The target is the ribosome hibernation promoting factor of a candidate division Zixibacteria bacterium, possibly just one domain of it: MKVNITARHFDLTDELRARVEDEVEKLKRYFDHIISANAVLAVEGYRHMAEISVKVSRSTLTGTGESDQMQVSIEQAMDKLTGQLKKYKGKLKDRQQKQVSREKTTIPDLTKDDDITLDY

The starting design is a minibinder of 88 residues: SPLVSMKELDKYRDELISILEEDLSPEEKARRVAEKIEEKLKAKGYRVSKEKLKIAEDDLREELEAGEASKAFAVYVFMRKLRRLLNQ

Backbone model:
């Protein structure tokens, strides 16, 4: 499985890279064939933001997280992604439903509570 | 003078995302996003430093050139950076 990791505004250490790769690798416990994974990690001030997505067949599933610690943001993104992957696996086994790829979007609207979980 | 909030910037989120959906180069997309948000903030009475706006614009251009983030995530990171810069 190809894992691409992009870090914005901070140096991606070998340790953090390995952590993201390990978290993504754990997803194989729920779905045998993940084609690729992509992680974008960004820091702005004290805000640590993570977007992690996986490509499965014709779908892309995405989780996001943000906090004052990058590891927590990654965990949040992975929790959301894991939930989506379990749901996708269930639908694949049940009905073989064909998804119209344009109609299903896995990219959360930033006005949604989970993606903006912010105090102003 | 008032500080720029994420709540204010979020009003324009979909409009900024729409610019990223156009068939334009990363440079043109970033420039248009910066122009649009500058227009919106100035209409609300905020002062918008051209220098700070350019820093945020260049950061967005780099993100779009890399092409790794979703459009929604790219706009969110841009708004966070712009807010922090303008409130310095």
């Amino acid at each position: 499985m190809k894992v691409n990791i992009t870090a914005r505004h901070f140096d991606l250490t070998d340790e953090l890279r390995a952590r993201v790769e390990d978290e993504v690798e754990k997803l194989k416990r729920y779905f045998d064939h993940i084609i690729s994974a992509n992680a974008v990690l960004a820091v702005e001030g004290y805000r640590h933001m993570a977007e992690i997505s996986v490509k499965v067949s014709r779908s892309t599933l995405t989780g996001t997280g943000e906090s004052d610690q990058m590891q927590v943001s990654i965990e949040q993104a992975m929790d959301k992604l894991t939930g989506q992957l379990k749901k996708y696996k269930g639908k694949l086994k049940d009905r073989q439903q064909k998804q119209v790829s344009r109609e299903k979007t896995t990219i959360p609207d930033l006005t949604k509570d989970d993606d903006i979980t912010l105090d102003y | 003078s008032p500080l720029v909030s994420m709540k204010e910037l979020d009003k324009y989120r979909d409009e900024l995302i729409s610019i990223l959906e156009e068939d334009l180069s990363p440079e043109e997309k970033a420039r248009r996003v910066a122009e649009k948000i500058e227009e919106k903030l100035k209409a609300k009475g905020y002062r918008v430093s051209k220098e700070k706006l350019k820093i945020a614009e260049d950061d967005l251009r780099e993100e779009l050139e890399a092409g790794e983030a979703s459009k929604a995530f790219a706009v969110y990171v841009f708004m966070r950076k712009l807010r922090r810069l303008l409130n310095q």

The site lies mostly on the target's strands. Val40, Ala42 and Met49 form a small hydrophobic patch, bordered by Arg8, His9, Glu44, Arg47, Glu51 and Glu66. The binder lays helix 4 across the patch, brings helix 3 up to target Arg8 and His9, and runs the connecting loop past target Asn4, Thr6 and Asn38. All structures and binding outcomes here are computed predictions, with no assay behind them. Each variant is made from the best design so far, the incumbent, and compared with it.

We begin with Glu63Tyr/Phe73Lys. Binder Glu63, on helix 3, forms a salt bridge with target Arg8, while Phe73, on helix 4, rests against target Val40, Met49, Ala50 and Glu51. This variant loses predicted affinity, and the starting design stays. No reliable bound arrangement emerges, so there are no new contacts to read. Putting a charge on the hydrophobic patch is a plausible cost, but the two mutations cannot be separated here.

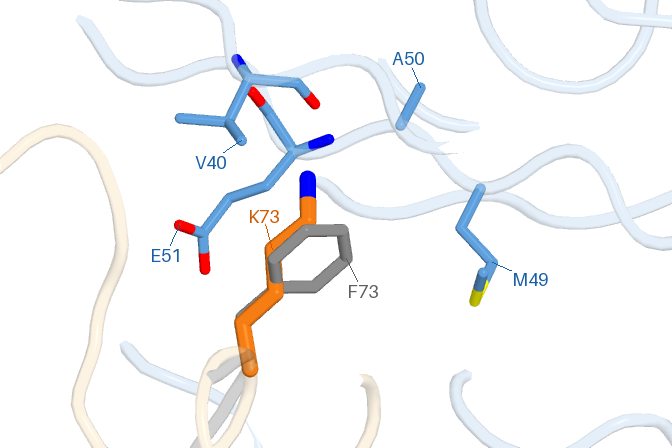
Phe73Lys is overlaid on the earlier pose beside target Val40, Met49, Ala50 and Glu51, with the old side chain gray, the new one orange and target residues blue. In every panel, a dashed line is a polar contact in that particular model; some don't hold up in repeat predictions, and the text doesn't count them.

Glu68Asp/Phe73Leu shrinks the same phenylalanine and shortens a loop residue. Binder Glu68 hydrogen bonds to target Asn4, leans on Thr6 and has a backbone hydrogen bond with Asn38. Swapping in the pair leaves a weaker binder in the prediction, and it is dropped. The variant's placement is uncertain. Aspartate may fall short of its partner, or leucine may cover too little of the patch.

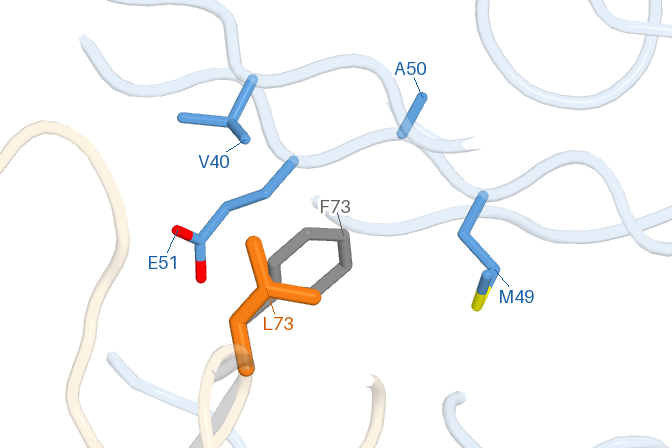
Phe73Leu is superposed on the earlier pose, with target Val40, Met49, Ala50 and Glu51.

Next is Lys81Ala, which removes a helix 4 side chain that lies against target Glu44 and pairs with its charge. Predicted affinity worsens, so the lysine stays. The model offers no dependable complex, but this is a single mutation, and the lost salt bridge is the simplest inference.

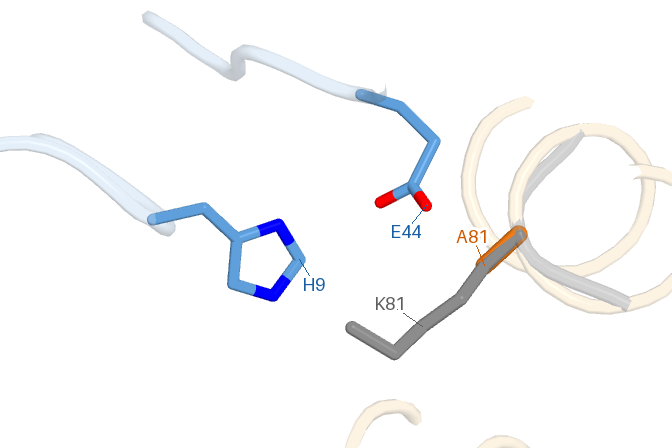
Lys81Ala is laid onto the earlier pose near target His9 and Glu44.

Over on helix 1, binder Arg13 touches target Thr111. Introduce Arg13Asp and what you get is a decline in computed binding, with no settled docking and no change of incumbent. Target Thr111 sits in a stretch rich in aspartates, which may make another negative charge unwelcome.

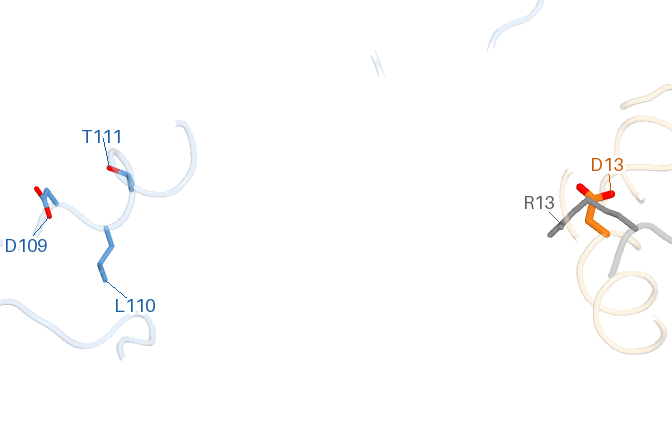
Arg13Asp is shown with target Asp109, Leu110 and Thr111.

Glu68Ile/Arg84Phe makes two charged binder positions hydrophobic. Glu68 is the loop's contact with target Asn4, Thr6 and Asn38, and Arg84, on helix 4, joins Lys81 in pairing with target Glu44. The variant is predicted to lose affinity and is set aside. Its geometry on the target is unresolved. Neither new side chain can supply the polar interactions of the old one, and either loss could be responsible.

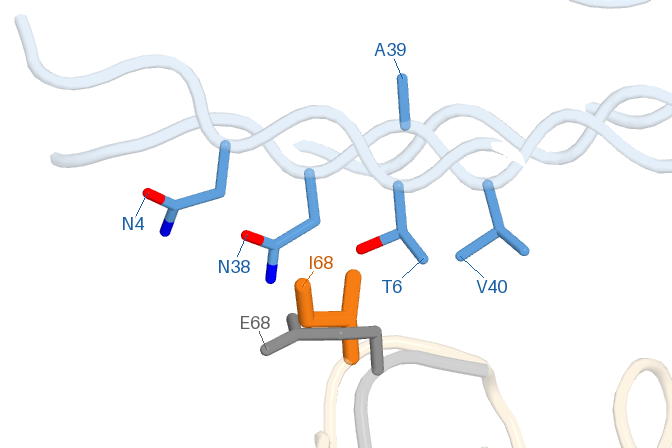
Glu68Ile appears among target Asn4, Thr6, Asn38, Ala39 and Val40.

Arg13Trp/Tyr76Val alters the contact with target Thr111 together with a helix 4 tyrosine, which lies against target Met49, Glu66 and Leu110 and hydrogen bonds to Glu66. These substitutions are expected to leave a weaker binder, so neither is kept. There is no trustworthy complex to inspect. Valine lacks the tyrosine's reach and its hydroxyl, though the bulky tryptophan could also be at fault.

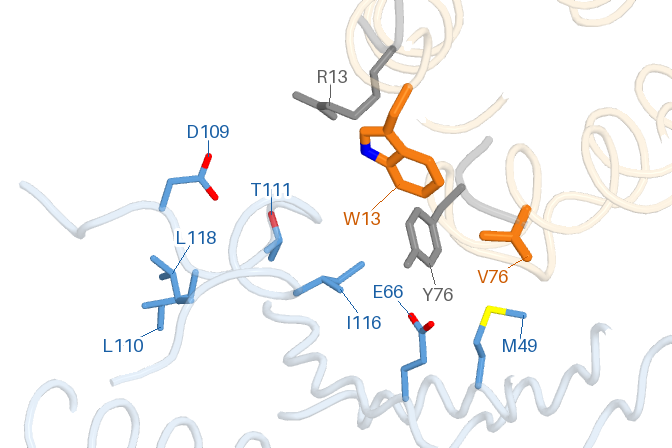
Tyr76Val and Arg13Trp are drawn with target Met49, Glu66, Asp109, Leu110, Thr111, Ile116 and Leu118.

Arg80Asp reverses a charge on helix 4, where the binder's arginine rests on target Met49 and sits close to the similarly positive Arg47. Modelled affinity worsens, and the starting design holds. One might expect a new salt bridge with target Arg47, but the variant cannot be placed with confidence. Aspartate may be too short to cover Met49, and it brings a negative charge to a surface that also carries Glu44 and Glu66. It is a poor helix former as well.

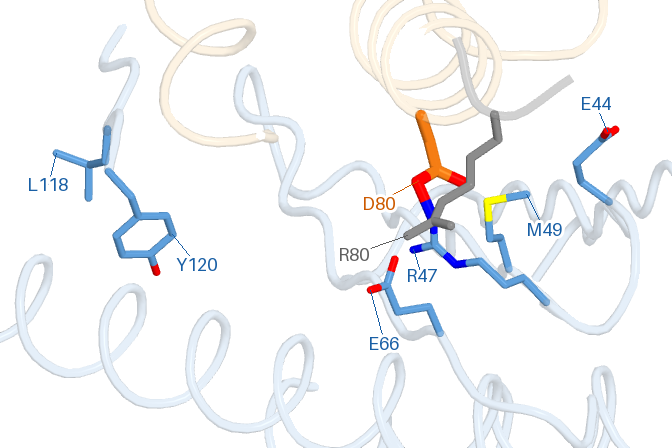
Arg80Asp is seen with target Glu44, Arg47, Met49, Glu66, Leu118 and Tyr120.

On helix 3, binder Asp59 makes a salt bridge and a backbone hydrogen bond with target Arg8, and it both touches and hydrogen bonds to His9. Make the Asp59Lys mutation and predicted binding declines, so the aspartate is retained. No clear binding mode comes out. Lysine probably turns an attraction to target Arg8 into a repulsion.

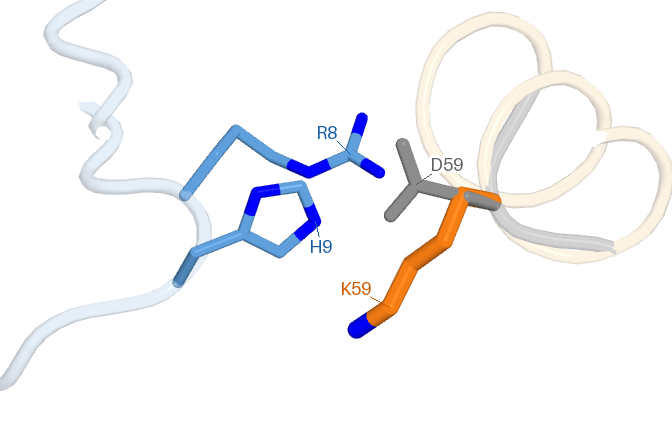
Asp59Lys is overlaid on the earlier pose next to target Arg8 and His9.

Glu63Met/Val77Met puts a methionine on each of helices 3 and 4. Binder Glu63 has its salt bridge with target Arg8, and Val77 sits against target Ala42 and Met49. This variant gains a great deal of predicted affinity and becomes the incumbent. Met63 still lies along target Arg8, without the charge pairing, and Met77 touches Met49 but no longer Ala42. Binder Asp59 also loses its packing against target His9, though the hydrogen bond remains. These contacts do not explain so large a gain. Flexible, helix-friendly methionines may let the surfaces fit better, but neither can be credited alone.

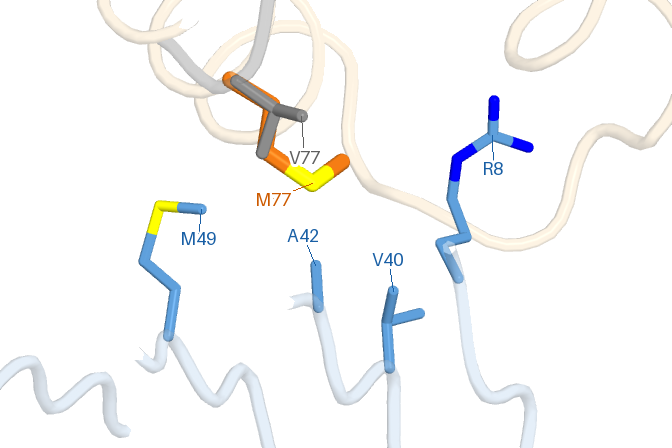
Val77Met is shown with target Arg8, Val40, Ala42 and Met49.

With both methionines in place, Phe73Leu is tried by itself, replacing the ring that spans target Val40, Met49, Ala50 and Glu51. The swap leaves a far weaker predicted binder, and the phenylalanine stays. The variant finds no convincing position on the target. Since leucine is also hydrophobic, the site seems to need the size or flat face of the ring.

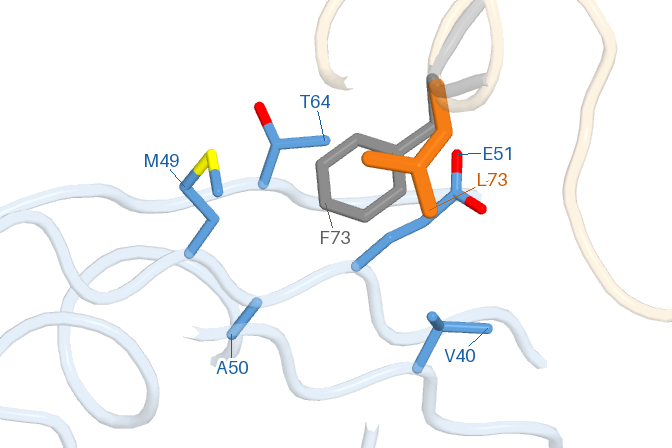
Phe73Leu is laid onto the earlier pose with target Val40, Met49, Ala50, Glu51 and Thr64.

Glu68Asn puts a shorter, neutral side chain in the binder's loop, where glutamate hydrogen bonds to target Asn4, touches Thr6 and has its backbone bond with Asn38. Computed affinity improves, and Asn68 is carried forward. The binder shifts on the target, and the asparagine hydrogen bonds to Thr6 in place of Asn4 while keeping the other contacts. An amide can both donate and accept hydrogen bonds, which may suit the threonine hydroxyl. Aspartate and isoleucine lack that ability, but each was paired with another mutation, so they make poor comparisons.

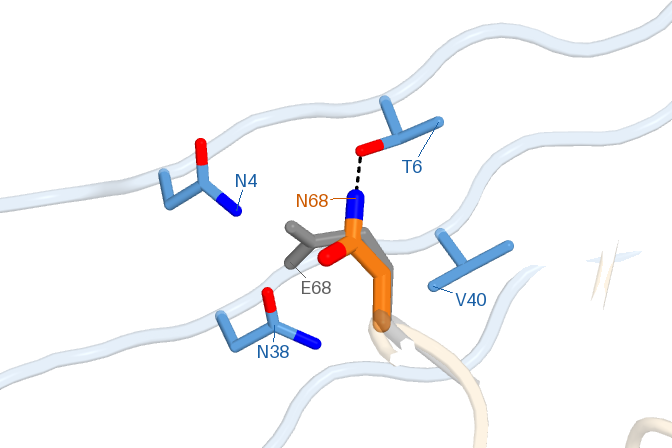
Glu68Asn is shown with target Asn4, Thr6, Asn38 and Val40, the old binder superposed on the new pose.

In this incumbent, binder Arg80 presses against target Arg47 despite their shared charge, and forms a salt bridge with target Asp114. Introduce Arg80Gln and you get an improvement in predicted binding, making this the new incumbent. Gln80 gives up the salt bridge, but hydrogen bonds to target Arg47 and lies against both Arg47 and Met49. Elsewhere, binder Met77 picks up target Val40, and binder Arg83 comes near the positive charge of target Arg47. Glutamine probably relieves repulsion at position 80 while keeping the reach that aspartate lacks, and it adds no negative charge near the target's glutamates.

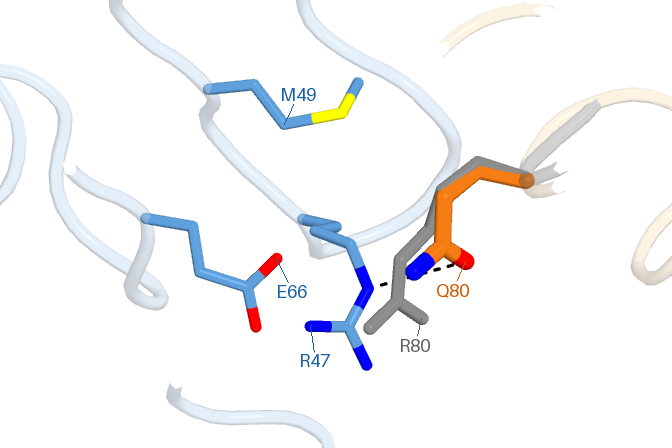
Arg80Gln is drawn with target Arg47, Met49 and Glu66, the old binder laid onto the new pose.

Ser70Asn enlarges a binder loop residue that holds target Glu51 through both backbone and side-chain hydrogen bonding. The variant suffers a large loss of predicted affinity and is discarded. Its bound structure is too uncertain to interpret. The small serine probably lets the loop close around the carboxylate in a way that a longer amide cannot.

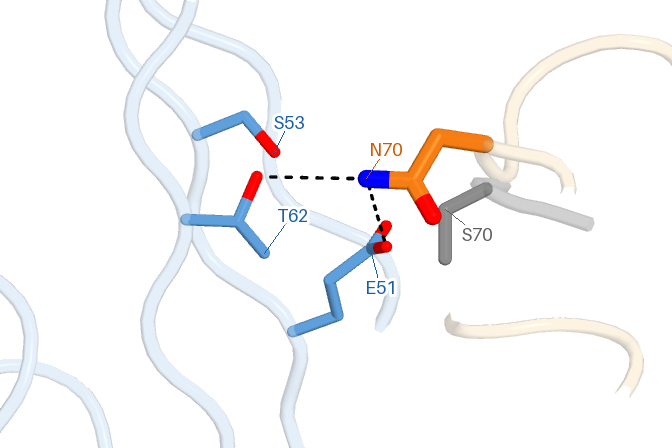
Ser70Asn appears beside target Glu51, Ser53 and Thr62.

Lys7Leu changes a residue on the binder's helix 1 that has no consistent contact with the target. Swapping it in leaves about as good a binder by prediction, and the incumbent is kept. Leucine makes no lasting contact either, as one would expect of a position outside the interface.

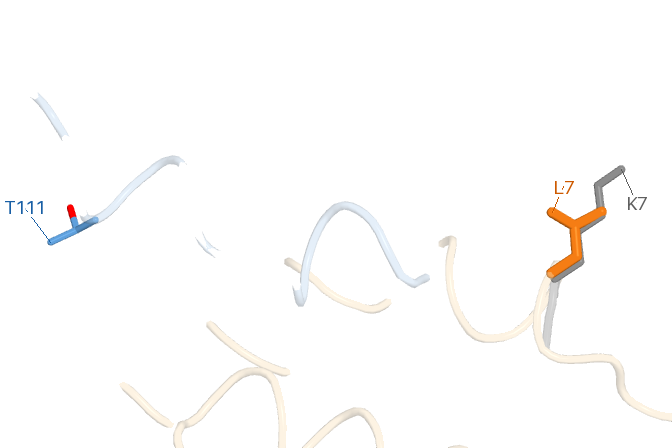
Lys7Leu is shown with target Thr111.

Asp59Tyr replaces the binder's helix 3 carboxylate, with its salt bridge to target Arg8 and its hydrogen bonding to Arg8 and His9. Predicted affinity worsens sharply, and Asp59 stays. The tyrosine simply rests against target His9, with those polar interactions gone. Taken with Asp59Lys, this suggests that the position needs a compact acidic partner for Arg8 and His9, and that bulk is no substitute.

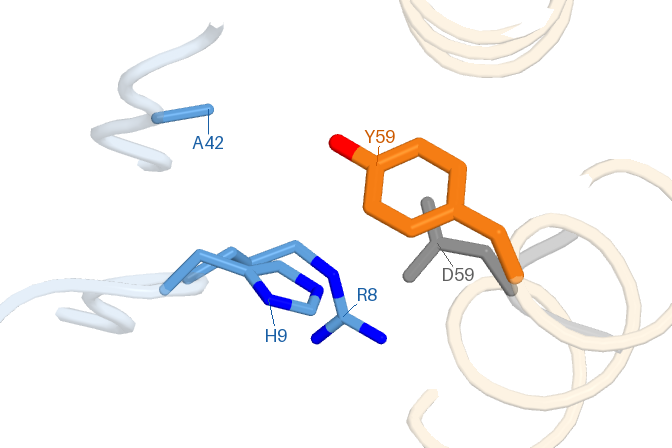
Asp59Tyr is seen with target Arg8, His9 and Ala42.

Phe73Lys, now on its own, replaces the binder's ring over target Val40, Met49, Ala50 and Glu51. The result is a steep decline in modelled binding, so the incumbent stands. No well-defined complex is predicted. Lysine could in principle pair with target Glu51, but that evidently does not compensate. As with leucine, the likely cost is losing the ring's broad contact, here compounded by a charge on a hydrophobic surface.

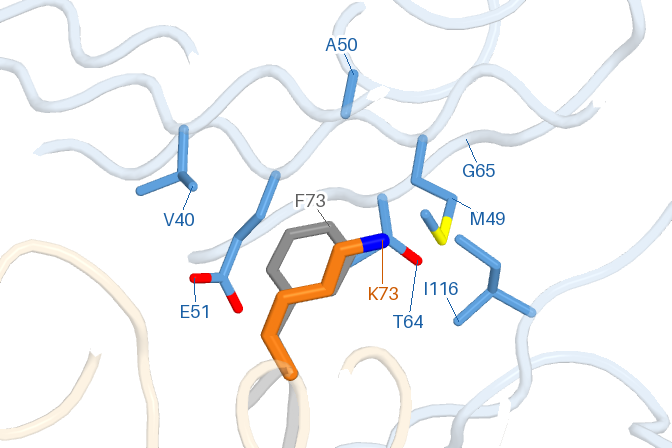
Phe73Lys is overlaid on the earlier pose with target Val40, Met49, Ala50, Glu51, Thr64, Gly65 and Ile116.

The best design overall carries Glu63Met/Glu68Asn/Val77Met/Arg80Gln. Its interface is modelled with confidence, and it is predicted to bind far better than the starting design. Its sequence is: SPLVSMKELDKYRDELISILEEDLSPEEKARRVAEKIEEKLKAKGYRVSKEKLKIAEDDLREMLEAGNASKAFAVYMFMQKLRRLLNQ

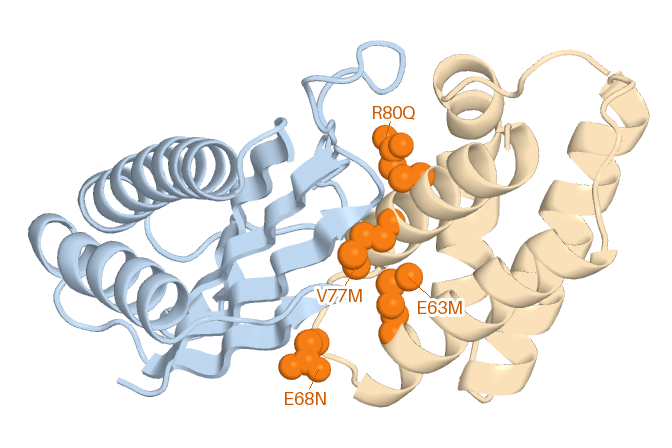
The whole final complex is shown with the target pale blue, the binder pale orange and the side chains at Glu63Met, Glu68Asn, Val77Met and Arg80Gln as orange spheres.

What the predictions favor against this target is broad hydrophobic cover of its Val40 and Met49, surrounded by well-matched polar contacts. At the center, binder position 73 wants the phenylalanine ring, with both leucine and lysine very costly. Binder Ala69, Tyr76 and Met77 complete the cover, and Tyr76 also hydrogen bonds to target Glu66, although none of these is tested alone. Methionines at binder positions 63 and 77 are favored as a pair, so the salt bridge from position 63 can be spared.

Around that center, the predictions favor an aspartate at binder position 59 for target Arg8 and His9, a small serine at 70 for target Glu51, and a positive charge at 81 for target Glu44, probably supported by binder Arg84. Neutral amides do better than the original charged residues at binder position 68, facing target Thr6, and at 80, facing target Arg47. The things to avoid are shrinking or charging the residue at 73, enlarging Ser70, trading Asp59 for a basic or bulky residue, trimming Lys81, and placing aspartate at 13 or 80. Where the binder's arginine meets target Arg47, the predictions prefer a neutral hydrogen-bonding side chain to a short one of opposite charge.